Q: The target is a Cupin 2 conserved barrel domain protein from Thermoproteota: MITRPKVVKANEVDILPVENARNTWIRVLISTSEAPTYAMRLFEMDIDGHIDAHSHPWEHEIFVLEGRVRIRVENDIYDLDPYTAIYIPPNKIHEYWNIGNTKAKFLCIIPVKPTLIE

The starting binder is a nanobody: QVQLQESGGGLVQAGGSLRLSCTTSGFALKYLTLSWFRQAPGEEREFVGAIGWSGRRTDYADSVKGRFTISRDNAKNTFYLQMNSLKTEDTAVYYCAANFYFISRKPRYYDYWGQGTQVTVSS

Where is the site?

A: It is mostly loops, including the target's Leu16 to Asn20, Ser31 to Ser33, Ile51 to Trp58 and Val112 to Pro114, plus strand residues Ile26 and Val28. Numbering is sequential along each chain, not an antibody scheme. All structures and binding effects here are computed, not measured.

Q: What does trial 1, Arg57→Asn + Tyr109→Thr, do to the binder?

A: It ranks worse, so the start remains the working design. CDR2's Arg57 had formed a salt bridge with target Glu19, and CDR3's Tyr109 had rested on target Val28. Shorter side chains may not reach them, but the variant has no reliable pose to show this.

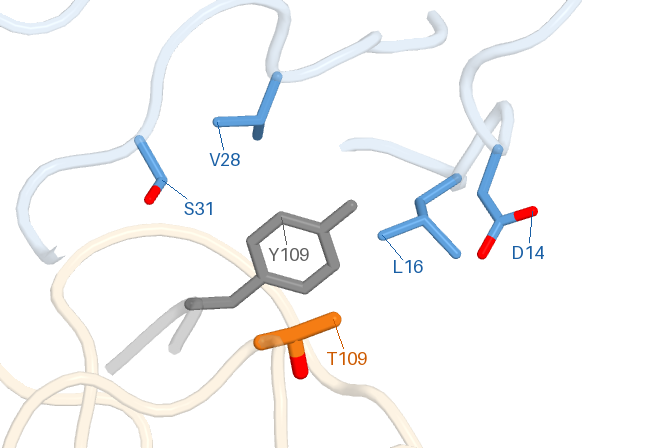
Tyr109→Thr, old side chain gray and new orange, with target Asp14, Leu16, Val28 and Ser31 in blue. Only one of the repeated predictions is pictured each time, with dashes for its possible hydrogen bonds; only those that persist from model to model count as bonds in the text.

Q: And trial 2, Trp53→Thr + Tyr101→Phe?

A: It ranks better and becomes the working design. In CDR2, Trp53 lay against target Glu19 and Asn20; the small, polar threonine hydrogen-bonds to Asn20 and, through its backbone, to Glu19. CDR3's Phe101 gives up hydrogen bonds to target His54 and His60 but keeps its packing and adds target Phe43. Either mutation could be responsible.

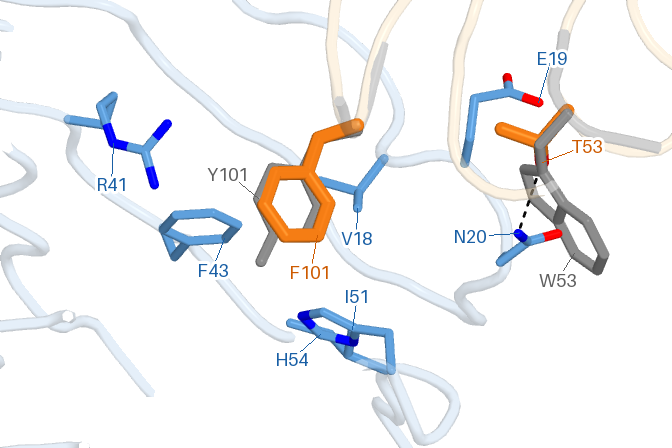
Trp53→Thr + Tyr101→Phe with target Glu19, Asn20, Phe43 and His54.

Q: What about trial 3, Phe102→Tyr + Tyr109→Leu?

A: It ranks about the same and is not kept. In CDR3, Tyr102 still covers target Leu16, Ile26 and Val28, and Leu109 still meets Val28. This hydrophobic patch seems to tolerate some variation.

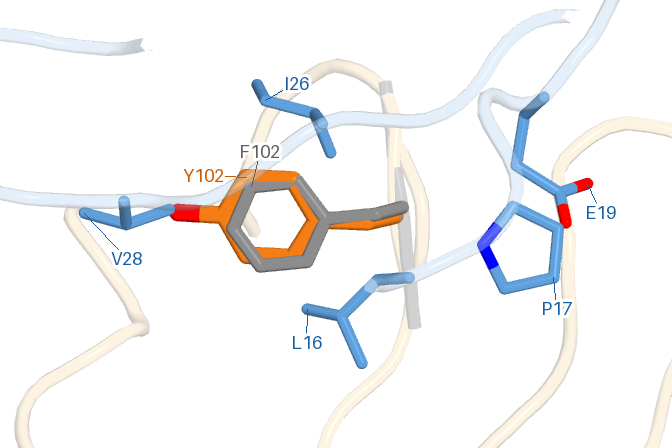
Phe102→Tyr with target Leu16, Ile26 and Val28.

Q: How does trial 4, Thr53→Val + Phe101→Tyr, fare?

A: It is predicted to diminish binding. Valine has threonine's shape without its hydroxyl, and loses the hydrogen bond to target Asn20. Tyr101 regains one to target His54, apparently without compensating.

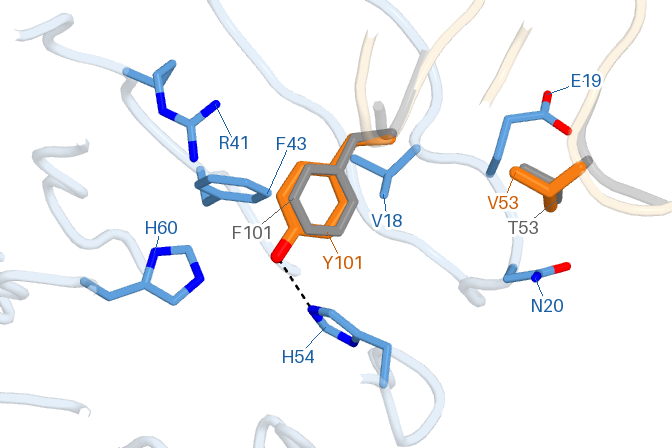
Thr53→Val + Phe101→Tyr with target Glu19, Asn20 and His54.

Q: Trial 5 is Tyr31→Phe + Ser104→Arg. What happens?

A: It ranks far worse and cannot be placed with confidence. CDR1's Tyr31 had leaned on target His54, while CDR3's Ser104 had grazed target Leu16. A long, charged arginine may fit poorly beside that leucine.

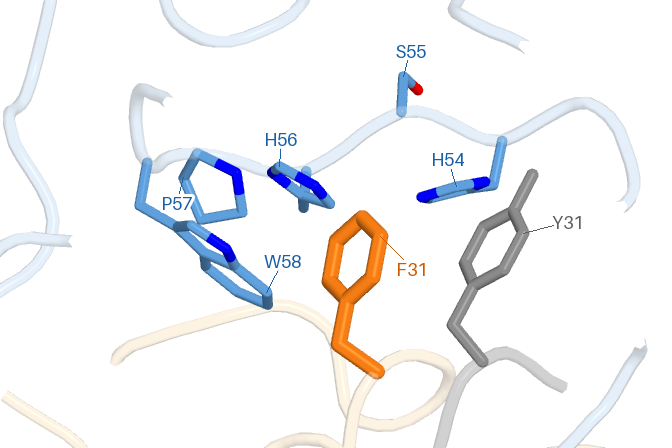
Tyr31→Phe with target His54, Ser55 and His56.

Q: And trial 6, Tyr31→Phe + Arg57→Ser?

A: By the model, this is less likely to bind. Phe31 leaves target His54 and only brushes Ser55. Ser57 trades the salt bridge with target Glu19 for a hydrogen bond and loses target Pro17, while binder Thr53 stops packing against Glu19. Both mutations plausibly cost something.

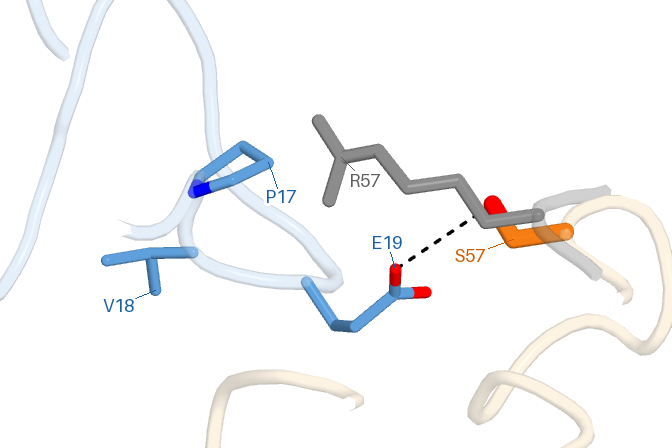
Arg57→Ser with target Pro17, Val18 and Glu19.

Q: What comes of trial 7, Ile103→Met + Ser104→Lys?

A: It is predicted to diminish binding sharply, and no dependable pose emerges. Both CDR3 residues had only skimmed target Leu16, so lost contacts explain little. As in trial 5, a long, positive side chain at 104 is a suspect, though neither trial isolates it.

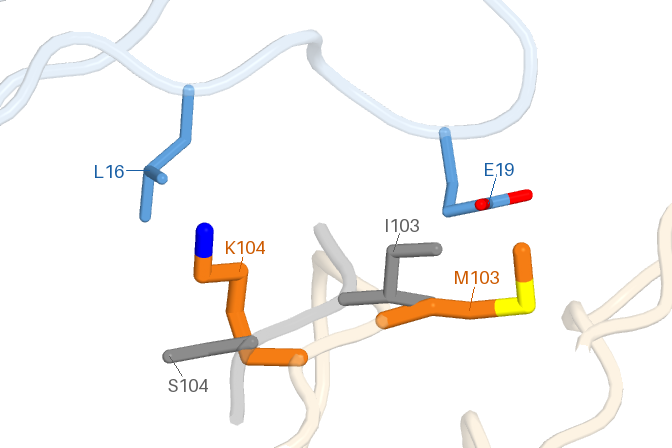
Ile103→Met + Ser104→Lys with target Leu16 and Glu19.

Q: What about trial 8, Gly52→Arg + Phe100→Ile?

A: It ranks far worse, with its placement uncertain. CDR2's Gly52 had sat just within reach of target Glu19, perhaps with no room for a side chain. CDR3's Phe100 had pressed on target Trp58, an aromatic pairing that isoleucine cannot reproduce.

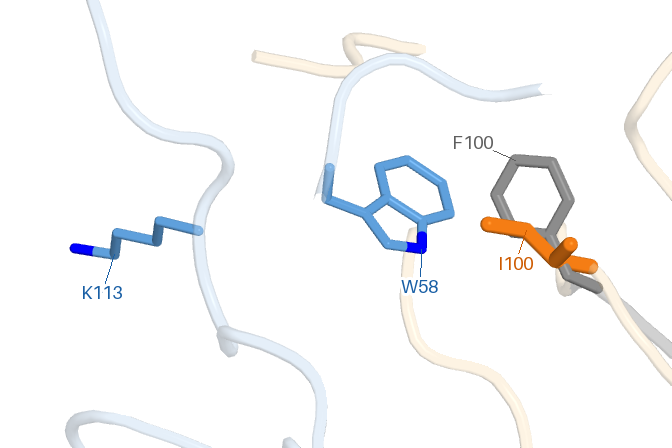
Phe100→Ile with target Trp58 and Lys113.

Q: How does trial 9, Arg108→Gly + Tyr112→Phe, fare?

A: This CDR3 pair is predicted to boost binding and joins the working design. Position 108 hydrogen-bonds to target Ser33 through its backbone, so glycine suffices. Tyr112 hardly reached target Trp58, whereas the less polar Phe112 settles against Trp58 and Lys113, which may explain the gain. Binder Tyr109 also picks up target Ser31 but loses a hydrogen bond to Asp14.

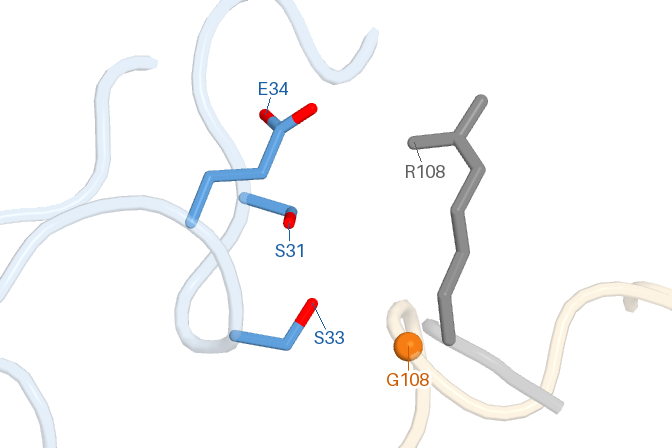
Arg108→Gly with target Ser31, Ser33 and Glu34.

Q: And trial 10, Gly52→Leu + Lys106→Val?

A: The model finds it far less likely to bind and offers no trustworthy pose. Valine cannot keep the salt bridge from CDR3's Lys106 to target Asp14. Leucine may also crowd target Glu19, echoing trial 8.

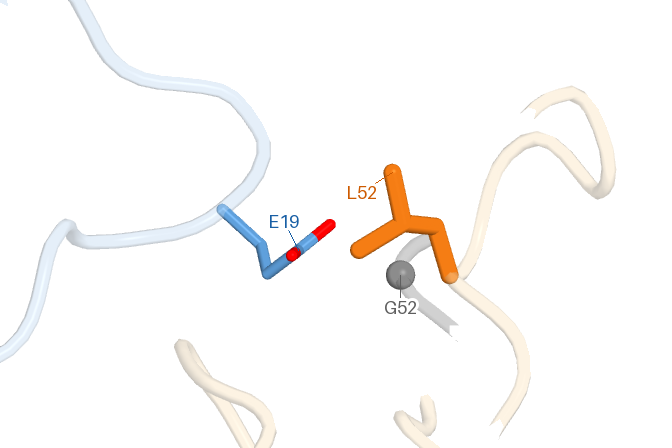
Gly52→Leu with target Glu19.

Q: Trial 11 is Ser104→Thr + Tyr109→His. What happens?

A: It ranks worse. Thr104, like serine, merely grazes target Leu16. The smaller, more polar His109 hydrogen-bonds to target Asp14 but leaves Val28 and Ser31. The pose shifts, and binder Thr53 loses its backbone hydrogen bond to target Glu19, so the cost may spread beyond CDR3.

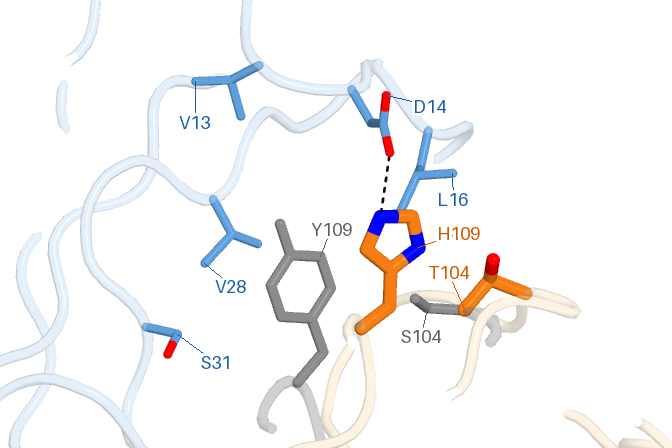
Ser104→Thr + Tyr109→His with target Asp14, Leu16, Val28 and Ser31.

Q: What comes of trial 12, Ile103→Phe + Asp111→Tyr?

A: It ranks far better and becomes the working design. CDR3's Asp111 had a salt bridge to target Lys113 and hydrogen bonds to Thr32 and Thr115. Tyrosine instead spreads across target Thr32, Val112, Lys113 and Pro114. Phe103 only brushes target Leu16 and Glu19, so tyrosine's broad packing seems the likelier cause, though it is not tested alone.

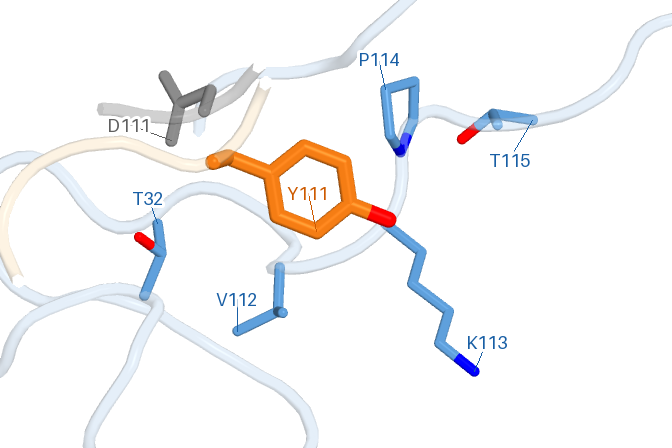
Asp111→Tyr with target Thr32, Val112, Lys113 and Pro114.

Q: What about trial 13, Phe101→Tyr + Gly108→Asn?

A: It is predicted to diminish binding. Tyr101 hydrogen-bonds to target His54 and His60 but loses Asn20 and Ile51, and Asn108 lacks the backbone hydrogen bond that glycine now makes to target Ser31. Burying tyrosine's hydroxyl may cost more than its bonds return, which would also fit trials 2 and 4.

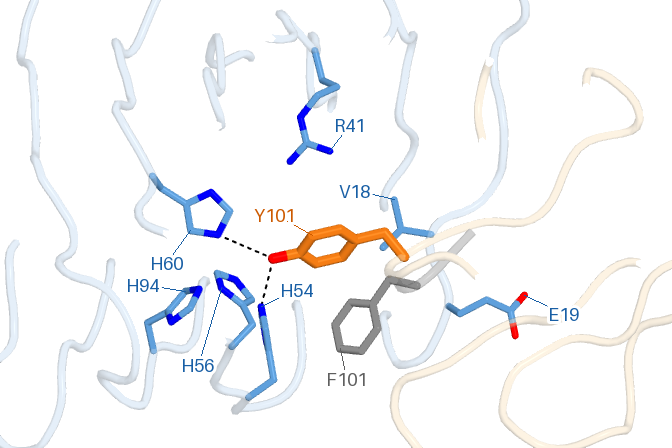
Phe101→Tyr with target Val18, His54 and His60.

Q: How does trial 14, Phe27→Tyr + Thr33→Val, fare?

A: This CDR1 pair ranks far worse. Tyr27 gains a hydrogen bond to the backbone of target Ser55 but loses Trp58. Val33 brings a nonpolar group against the target's charged Glu19, which threonine scarcely met. Either could hurt.

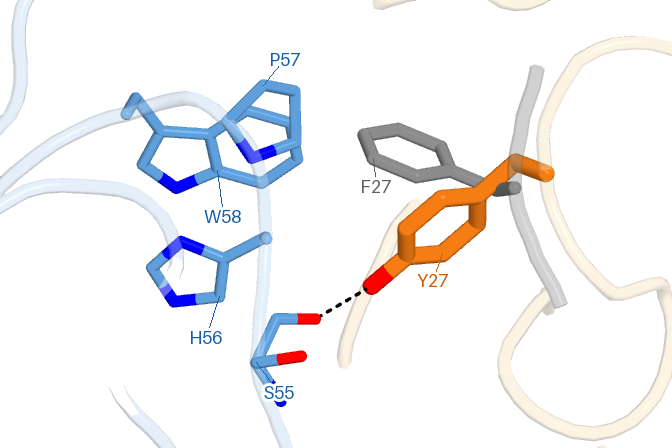
Phe27→Tyr with target Ser55, His56, Pro57 and Trp58.

Q: And trial 15, Phe27→Met + Phe100→Leu?

A: It is far less likely to bind, by the model. Met27 keeps target His56 and Pro57 but, like Tyr27, loses Trp58. Leu100 retains target His56 and Trp58, though it may match their flat rings less well than phenylalanine does.

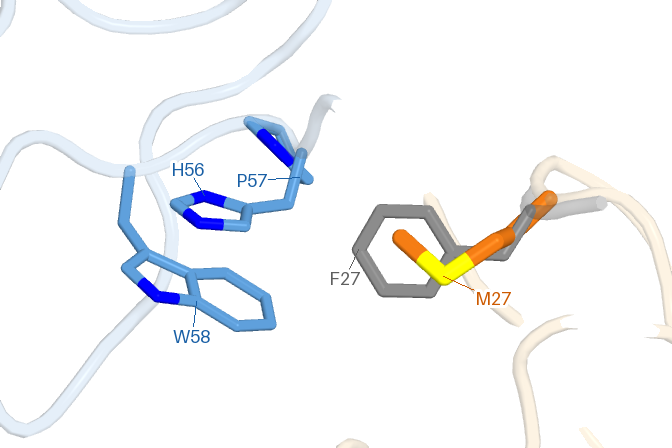
Phe27→Met with target His56, Pro57 and Trp58.

Q: Which design is best overall?

A: The working design from trial 12, which ranks far better than the start and has a confidently predicted interface. It carries Trp53→Thr + Tyr101→Phe + Ile103→Phe + Arg108→Gly + Asp111→Tyr + Tyr112→Phe.

Its sequence is: QVQLQESGGGLVQAGGSLRLSCTTSGFALKYLTLSWFRQAPGEEREFVGAIGTSGRRTDYADSVKGRFTISRDNAKNTFYLQMNSLKTEDTAVYYCAANFFFFSRKPGYYYFWGQGTQVTVSS

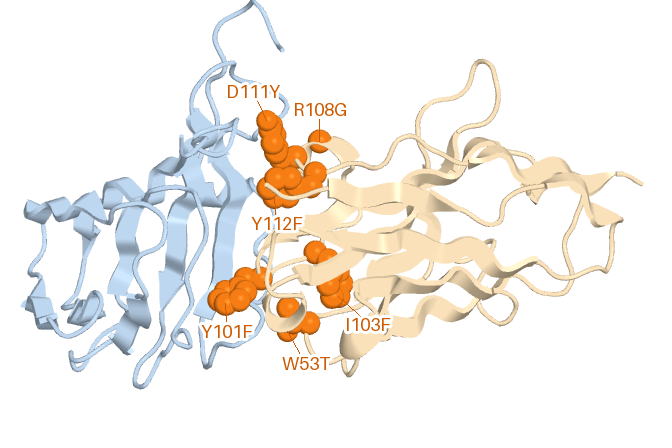
The final complex, target pale blue and binder pale orange, with side chains that differ from the start as orange spheres.

Q: What does this target want from a binder?

A: The predictions favor broad aromatic packing, although paired mutations leave individual contributions inferred. Binder Phe27, Phe100 and Phe112 gather around target Trp58, and binder Tyr31 and Phe101 meet target His54. Binder Tyr111 covers target Thr32 and Val112 to Pro114. Binder positions 102 and 109 suit large hydrophobic side chains over the target's Leu16, Ile26 and Val28 patch.

For polar contacts, they favor binder Thr53 beside target Glu19 and Asn20, and positive side chains at binder 57 and 106 facing target Glu19 and Asp14, respectively. Glycine is enough at binder 108, where the backbone makes the bonds.

On the binder, the predictions argue against bulk at 52, long positive side chains at 104, small or polar replacements at 109, an added hydroxyl at 27 or 101, and removing the rings at 27 and 100.